Interviewer: The target is a Rieske domain-containing protein from Caldimicrobium: MKRRDFLKFLGFFSIGFFGFLGLQNLAYLSRPAPKKIFLSKSDLEKIKTLYLGEDFILVKKEIGYLSFSRRCPHLGCKLNFDPERELIVCPCHQSKFTLQGKFLEGPAKKDLRKIPSKLKDEGLEVELT

The starting antibody Fv, with heavy (HC) and light (LC) chains each numbered sequentially, is: VH: QVQLQESGPGLVAPSQSLSITCTVSGFLLSDAKVNWVRQPPGKGLEWLGMIKQDGTTHYNSALKSRLSISKDNSKSQVFLKMNSLHTDDTARYYCARSYDGTMAYWGQGTTLTVSS VL: DIVLTQSPASLSASVGETVTITCRASGNIKNRLAWYQQKQGKSPQLLVYYARVLWDGVPSRFSGSGSGTQYSLKINSLQPDDFGSYYCQHNDNYPLTFGGGTKLEIK

This is the structural model for those sequences.
């Protein structure tokens, strides 16, 4: 390989590599901002055992709240509530979770993913990530 | 805060009836299962029965003929009635909120003494 | 009815020791077992449910294990506040039943 051909090869590879890194940075910057959902004090007072949001579950504790993804850790199916057993259940493959988000049985084999939430003076802010 | 508080007569004669009230706060009875459990002095725990969200009941079979559990959702009260009391019914009586048969929140209990 | 047999009925241990309490069921209860602590003169308090899941606020030195008919509660690094009585309870079917209890005394 001639010196000139080797230098061209290194230049091409460098351009391709930094182009790839640039595209990855642009894709990252183009990601939608995390969706924030706010529940007022009056909304929170209406919660009995839990609240099933579109993409999150809010469980009432003795003090405060637990917030989880409503998507099953197995394959992302939307989780539901079994009122008889008072368990969070996946309808797709029958994974079951406690109201503390702990895995009990089924193919998920993982606890529910916790979602950030902040208790504020006027209510609760839930950040979907 | 989830709280349960039992109140009852304290002392009752044999063959009489018991009525104990469990007053709850921090949750709605329409959303909860509530159990009654007793503990004779120096002895273990005995499940008496429970009332579900919809008002249906389950009882300990050994005591079923003498027990009645009811509730008033609007007053946040659960009631235990027991007929034909014996001295063996002397115990501390608890109400407890359960999730799938697990008793997560308990009242302080109230003592019943059955004595002539 | 499911009978739960706890052992030992009582034990004494020193602060810092590890103790294990067992609960044997007369039939398969499918991990539907809870453990309660009852301190002298107080109401029972939930420690463990579904055989192995710690209730909120329970220290991690408590742990539950077992399956089928054999279950255990383990307390690591025993603290003065841990003395009292311990009860297992099943919820596989009606009636719900409790074990006979284990009294833990700290030397």
């Amino acid at each position: 390989m001639k010196r000139r051909d080797f230098l061209k090869f290194l230049g091409f590879f460098s351009i391709g590599f930094f182009g790839f890194l640039g595209l990855q940075n642009l894709a990252y910057l183009s990601r939608p901002a995390p969706k924030k959902i706010f529940l007022s004090k009056s909304d929170l007072e209406k919660i009995k055992t839990l609240y099933l949001g579109e993409d999150f579950i809010l469980v009432k504790k003795e003090i405060g709240y637990l917030s989880f993804s409503r998507r099953c850790p197995h394959l992302g199916c939307k989780l539901n509530f079994d009122p008889e057993r008072e368990l969070i259940v996946c309808p797709c493959h029958q994974s079951k979770f406690t109201l503390q988000g702990k895995f009990l049985e089924g193919p998920a084999k993982k606890d529910l993913r916790k979602i950030p939430s902040k208790l504020k003076d006027e209510g609760l802010e839930v950040e979907l990530t | 805060q989830v709280q349960l508080q039992e109140s009852g007569p304290g002392l009752v004669a044999p063959s009489q009836s018991l009525s104990i009230t469990c007053t709850v706060s921090g949750f709605l009875l329409s959303d909860a299962k509530v159990n009654w459990v007793r503990q004779p002095p120096g002895k273990g725990l005995e499940w008496l029965g429970m009332i579900k969200q919809d008002g249906t009941t389950h009882y300990n079979s050994a005591l079923k003929s003498r027990l009645s559990i009811s509730k008033d959702n609007s007053k946040s009260q659960v009631f235990l009635k027991m007929n034909s009391l014996h001295t063996d019914d002397t115990a501390r009586y608890y109400c407890a909120r359960s999730y799938d048969g697990t008793m997560a929140y308990w009242g302080q209990g109230t003592t019943l003494t059955v004595s002539s | 009815d499911i009978v739960l047999t706890q052992s030992p009925a009582s034990l004494s241990a020193s602060v810092g020791e590890t103790v294990t309490i067992t609960c044997r069921a007369s039939g398969n209860i499918k991990n539907r077992l809870a453990w309660y602590q009852q301190k002298q003169g107080k109401s029972p308090q939930l420690l463990v449910y579904y055989a192995r899941v710690l209730w909120d606020g329970v220290p991690s030195r408590f742990s539950g294990s077992g399956s089928g008919t054999q279950y255990s509660l383990k307390i690591n690094s025993l603290q003065p506040d841990d003395f009292g009585s311990y009860y297992c309870q099943h919820n596989d079917n009606y009636p719900l039943t409790f074990g006979g209890g284990t009294k833990l005394e700290i030397k």

Designer: Every structure and binding effect here is computed rather than measured.

Interviewer: The first round pairs HC K33G with HC D100S. K33, in CDR-H1, hydrogen-bonds to the backbone of target E84 and forms a salt bridge with E86. D100, in CDR-H3, pairs with target R85. How does binding shift, if at all?

Designer: It's predicted to shift downward, and no reliable pose emerges. Losing complementary charges along this loop may be the cause, though neither change is isolated. The starting design remains the parent.

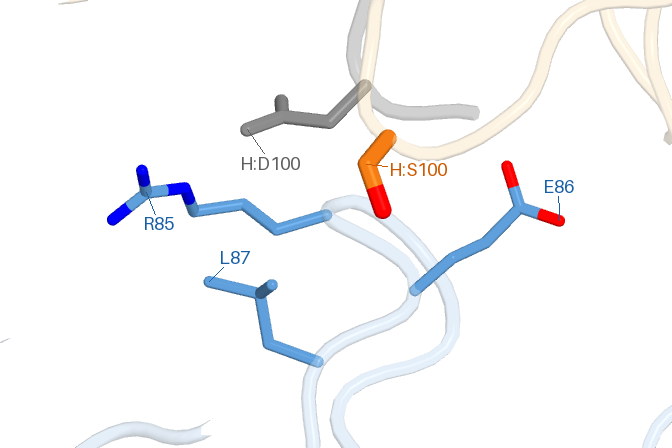
HC D100S is overlaid on the parent's pose near target R85, E86 and L87, with the old side chain gray, the new one orange and target residues blue. Throughout, dashed lines are the polar contacts of just the one model drawn; the text counts only contacts that most of the models share.

Interviewer: Next are HC G26L and Y105R with LC Y50D and V53D. G26 grazes target K60, and Y105 rests on E62. In CDR-L2, Y50 lies against target L87, T98 and L104, and V53 against K102. Is binding increased, decreased or unchanged?

Designer: Decreased, by prediction, with the placement uncertain. Aspartates may be poor substitutes where nonpolar surfaces meet, but any of these changes could contribute. The parent stays.

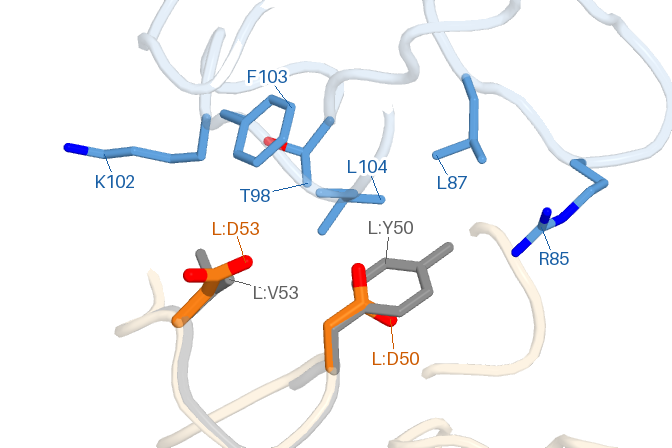
LC Y50D and V53D are overlaid on the parent's pose beside target L87, T98, K102 and L104.

Interviewer: Assume LC L54H and D56Y, both in CDR-L2. L54's backbone hydrogen-bonds to target Q100, and D56 forms a salt bridge with K61. Is binding predicted to drop?

Designer: No, it's predicted to rise, and both changes enter the parent. H54 keeps the backbone bond, while Y56 settles against target K61, L66 and Q100. LC W55 loses its contact with Q100. The broad ring probably repays the lost salt bridge by covering leucine and the carbon stems of lysine and glutamine, though the changes arrive together.

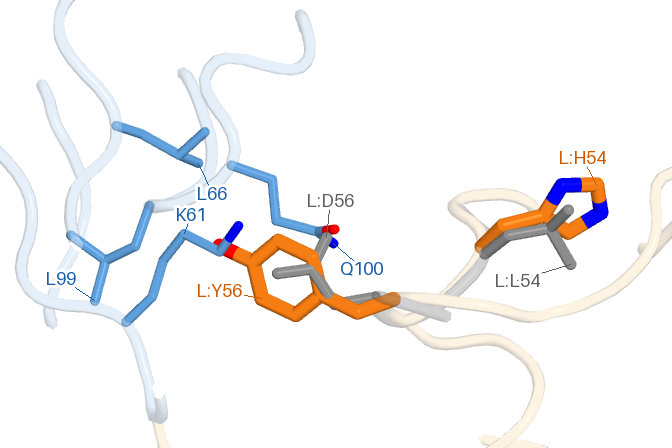
LC D56Y and L54H are shown with target K61, L66, L99 and Q100.

Interviewer: HC D31, in CDR-H1, now both touches target K48 and forms a salt bridge with it. What does D31E do to binding?

Designer: It sharply weakens predicted binding, leaving no dependable pose, so D31 stays. Glutamate keeps the charge but adds a carbon. Perhaps reach matters here, although the contacts don't explain so large a loss.

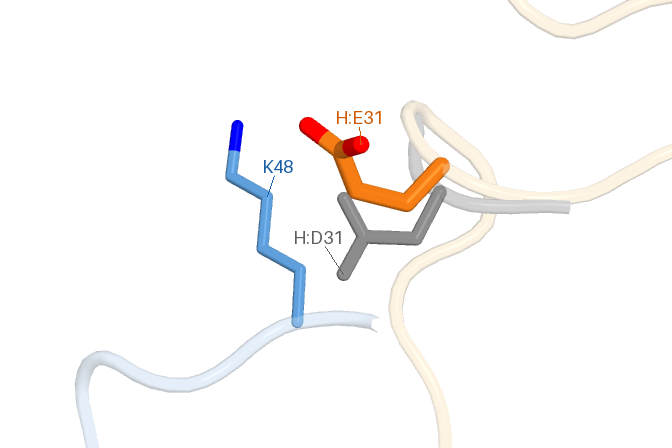
HC D31E is overlaid on the parent's pose beside target K48.

Interviewer: Now take HC Q53E with LC R52H, Y56D and D92Y. Q53 brushes target E86, R52 hydrogen-bonds to the backbone of F103, Y56 covers K61, L66 and Q100, and D92 has no consistent partner. Weaker than the parent, or stronger?

Designer: Much weaker, the prediction says, and the complex is poorly defined. Removing the Y56 ring or shortening R52 could each loosen CDR-L2, but I can't apportion the loss. None is kept.

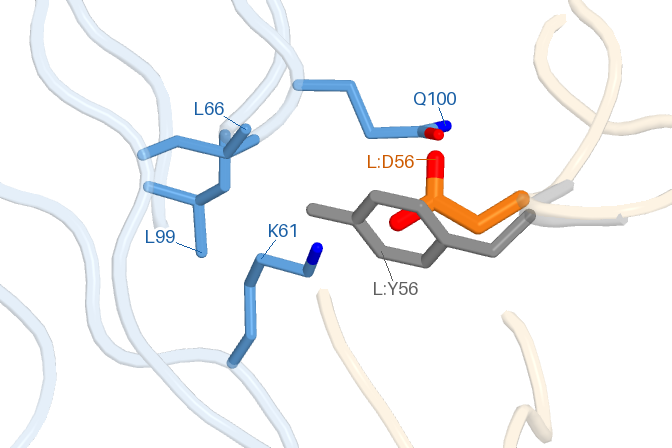
LC Y56D is overlaid on the parent's pose near target K61, L66, L99 and Q100.

Interviewer: LC Y56N alone replaces the ring on target K61, L66 and Q100. Good idea or bad idea for binding?

Designer: Predicted binding drops steeply, with no trustworthy pose. Asparagine can hydrogen-bond, but it probably can't cover that patch as tyrosine does. Y56 stays.

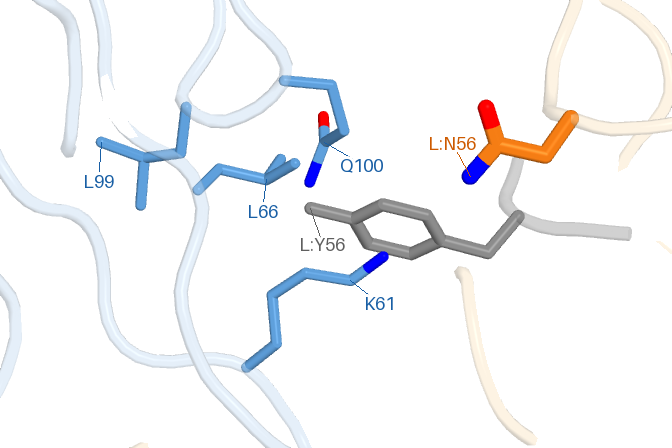
LC Y56N is shown with target K61, L66, L99 and Q100.

Interviewer: In this parent, HC Y99 in CDR-H3 leans on target L99, and LC Y50 on target L104. How does binding shift with Y99H and Y50S together?

Designer: Far downward in the prediction, and the binder's position is unresolved. Both changes put smaller, more polar groups against leucines, plausibly costing hydrophobic contact. Their shares are unknown, and both tyrosines stay.

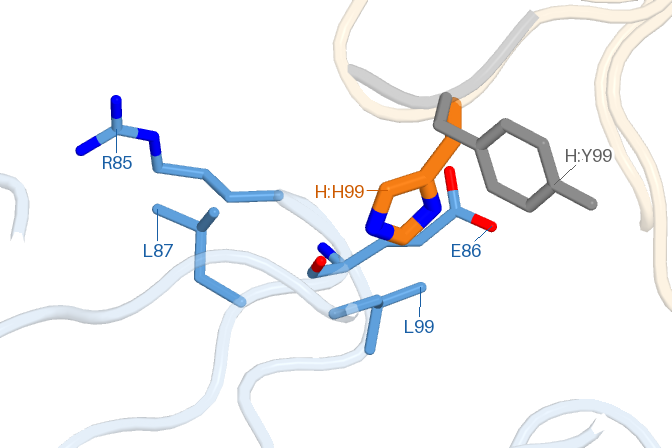
HC Y99H is overlaid on the parent's pose near target R85, E86, L87 and L99.

Interviewer: How would you classify LC Y56T, again at the ring lying on target K61, L66 and Q100?

Designer: Predicted binding is greatly decreased, without a credible pose. Threonine offers a hydroxyl and a methyl, but close to the backbone, so it likely lacks tyrosine's reach and flat surface. The parent stands.

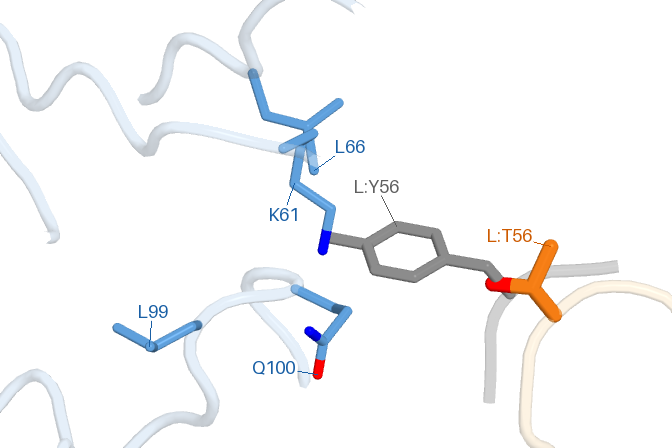
LC Y56T is shown with target K61, L66, L99 and Q100.

Interviewer: Suppose HC K33L and Y99F join LC Y50S and Y56D. K33 bonds to target E84 and E86, Y99 touches L99, Y50 touches L104, and Y56 covers the patch around L66. Should we expect a drop?

Designer: Yes, a large one is predicted, and no pose is convincing. Two rings and a positive charge disappear at once, so this says little about the milder Y99F. Nothing carries forward.

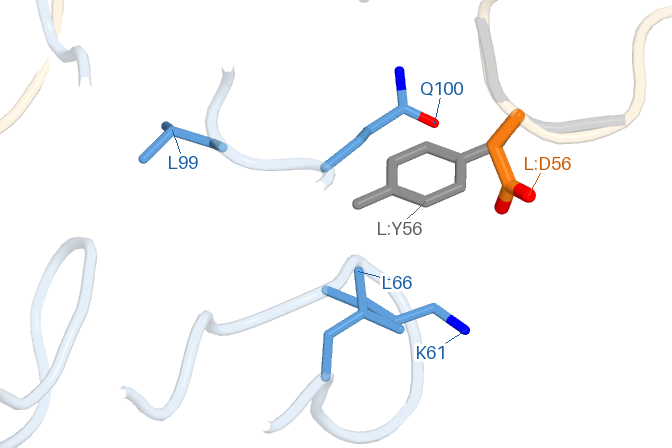
LC Y56D is overlaid on the parent's pose beside target K61, L66, L99 and Q100.

Interviewer: LC Y56D by itself restores the starting residue at the contact with target K61, L66 and Q100, while keeping H54. What does that do?

Designer: It greatly weakens predicted binding and leaves the pose in doubt. Aspartate pairs with target K61 in the starting design, but with H54 present it can't stand in for tyrosine. That suggests the earlier gain depends on Y56, which stays.

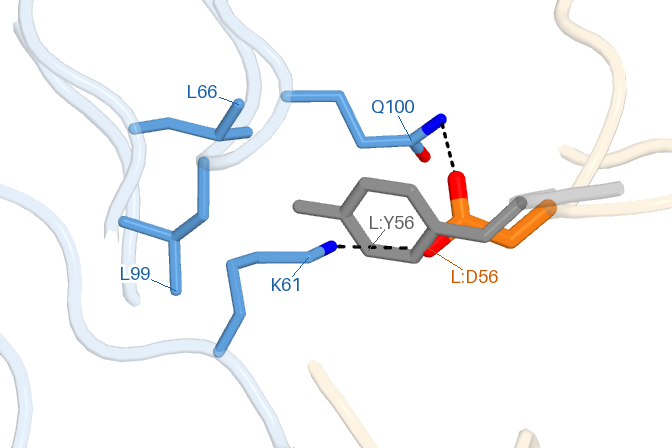
LC Y56D is shown with target K61, L66, L99 and Q100.

Interviewer: HC D100 lies against target R85 and forms a salt bridge with it. Would D100W bind more weakly or more strongly?

Designer: Far more weakly, most likely, since the model can't place it reliably. Tryptophan removes the charge and adds considerable bulk where a small polar group may fit better. D100 is retained.

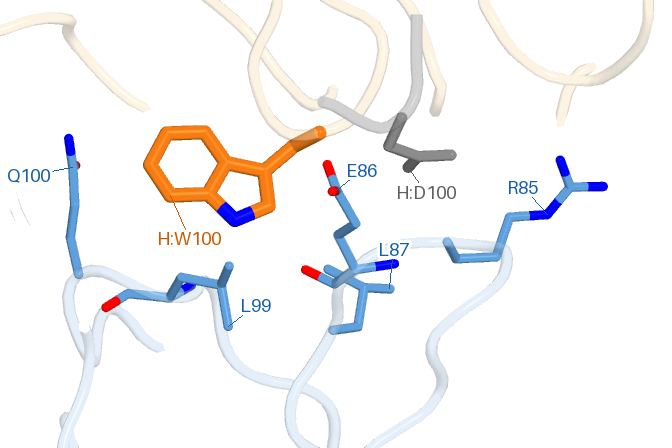
HC D100W is shown with target R85, E86, L87, L99 and Q100.

Interviewer: LC Y49, a framework residue, hydrogen-bonds to target T98 and Q100 and rests against T98. Is Y49Q a good idea?

Designer: Predicted binding falls, so Y49 stays. Glutamine still bonds to target Q100 but loses T98, and a new bond from HC Y105 to the backbone of target E62 apparently doesn't compensate. The amide seems to do only part of tyrosine's job.

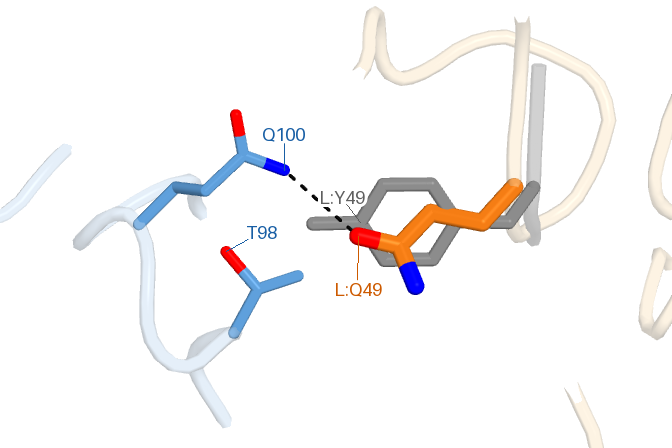
LC Y49Q is shown with target T98 and Q100.

Interviewer: And LC Y49F, at that same contact with target T98 and Q100? Does binding shift?

Designer: It's predicted to shift far downward, with no settled pose. Phenylalanine keeps the ring but lacks the hydroxyl. Since glutamine fares less badly, I infer that hydrogen bonding matters more here than the ring alone. We keep tyrosine, which offers both.

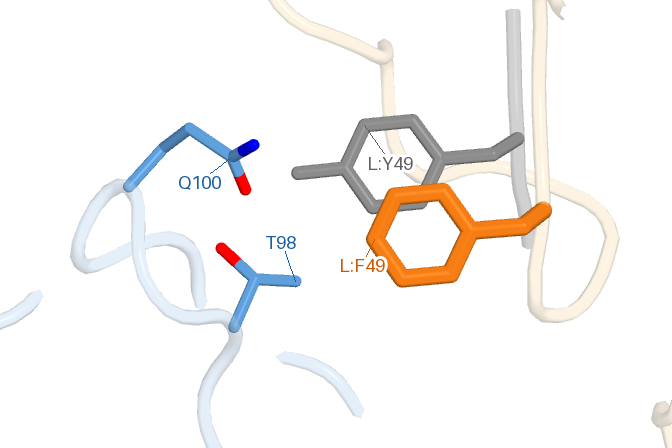
LC Y49F is shown with target T98 and Q100.

Interviewer: LC V53 sits against target K102. With V53S, is binding increased, decreased or unchanged?

Designer: Strongly decreased in the prediction, and the docking is uncertain. Valine probably contacts lysine's hydrocarbon stem, which a small polar serine would cover poorly. The parent is unchanged.

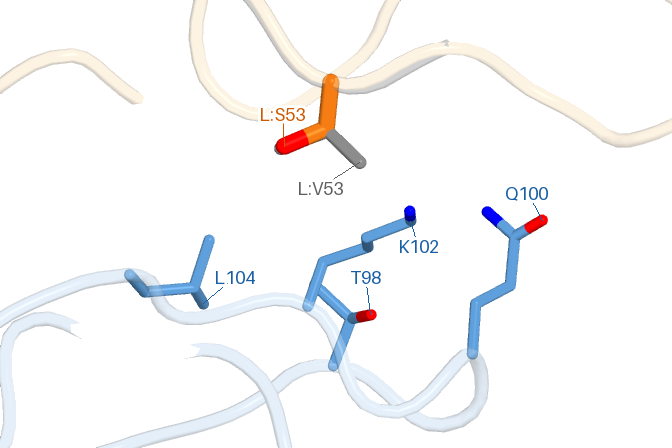
LC V53S is overlaid on the parent's pose near target T98, Q100, K102 and L104.

Interviewer: HC S98, in CDR-H3, only skims target E86. Assume S98R. Is binding predicted to drop?

Designer: No, it's predicted to rise substantially, and this becomes the parent. Arginine itself still hardly reaches E86, but its neighbors rearrange. HC Y99 gains a hydrogen bond to the backbone of target K60. HC D100 leaves target R85 to lie against T98 and bond to the backbone of L99, and HC K33 loses its salt bridge with E86. The benefit seems indirect, perhaps from a reseated CDR-H3.

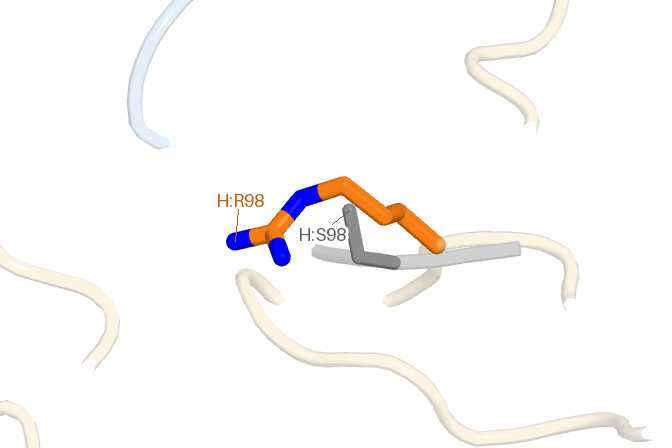
HC S98R is shown, with no target residue close enough to draw.

Interviewer: Consider HC Q53E and G101Y with LC V53I and L96W. G101's backbone hydrogen-bonds to target E86, and V53 now touches T98 and K102. Q53 and L96 have no lasting target contacts. What happens to binding?

Designer: It strengthens in the prediction, and all four are kept. Y101 retains the backbone bond, and also lies along target R85 and hydrogen-bonds to it. I53 touches K102 but not T98, while E53 and W96 find no steady partner.

HC R98 now forms a salt bridge with target E86 and bonds to the backbone of E84, which HC K33 releases. LC Y50 loses its contact with target L87, and LC R32 no longer sits near the like-charged target K96. The new CDR-H3 contacts plausibly help, but no change can be credited alone.

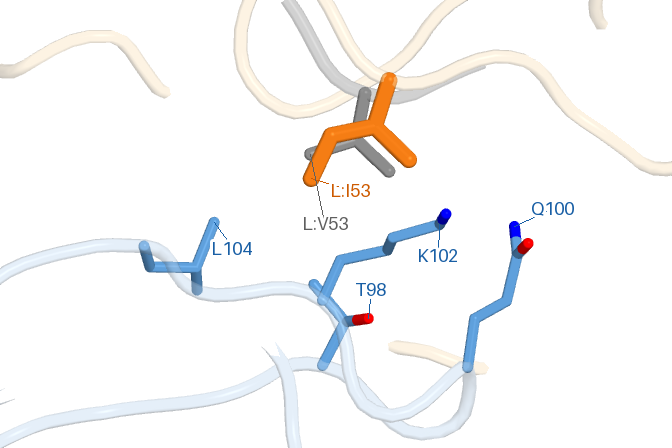
LC V53I is shown with target T98, Q100, K102 and L104.

Interviewer: Which design is best overall?

Designer: That one, with a confidently modelled interface and far better predicted binding than the start. It carries HC Q53E, S98R and G101Y, plus LC V53I, L54H, D56Y and L96W.

Its sequence is: VH: QVQLQESGPGLVAPSQSLSITCTVSGFLLSDAKVNWVRQPPGKGLEWLGMIKEDGTTHYNSALKSRLSISKDNSKSQVFLKMNSLHTDDTARYYCARRYDYTMAYWGQGTTLTVSS VL: DIVLTQSPASLSASVGETVTITCRASGNIKNRLAWYQQKQGKSPQLLVYYARIHWYGVPSRFSGSGSGTQYSLKINSLQPDDFGSYYCQHNDNYPWTFGGGTKLEIK

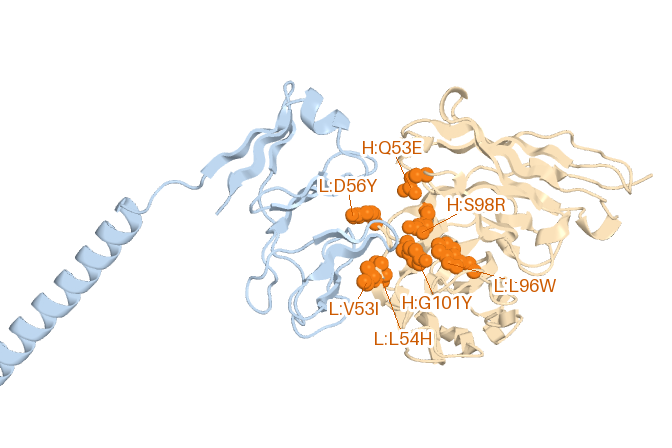
The whole final complex shows the target in pale blue, the binder in pale orange and side chains that differ from the start as orange spheres.

Interviewer: So what does this target want from a binder?

Designer: On the light chain, the predictions favor tyrosine at LC 56 over target K61, L66 and Q100, a hydrogen-bonding tyrosine at LC 49 for Q100, and a branched nonpolar residue at LC 53 against K102. LC Y50 on target T98 and L104, and LC R52 bonding to F103's backbone, complete that surface, though neither is changed alone.

On the heavy chain, they favor arginine at HC 98 near target E84 and E86, aspartate at HC 100 beside T98 and L99, and aspartate at HC 31 for K48. HC K52 pairs with target E84, and, with only combined changes as evidence, tyrosines at HC 99 and 101 appear to suit target L99 and R85.

They disfavor small polar residues at LC 53 and 56, losing the hydroxyl at LC 49, tryptophan at HC 100, and even the modest lengthening to glutamate at HC 31. Charge pairing alone is a poor guide, since designs that give up salt bridges can gain predicted binding when close packing and backbone hydrogen bonds take their place.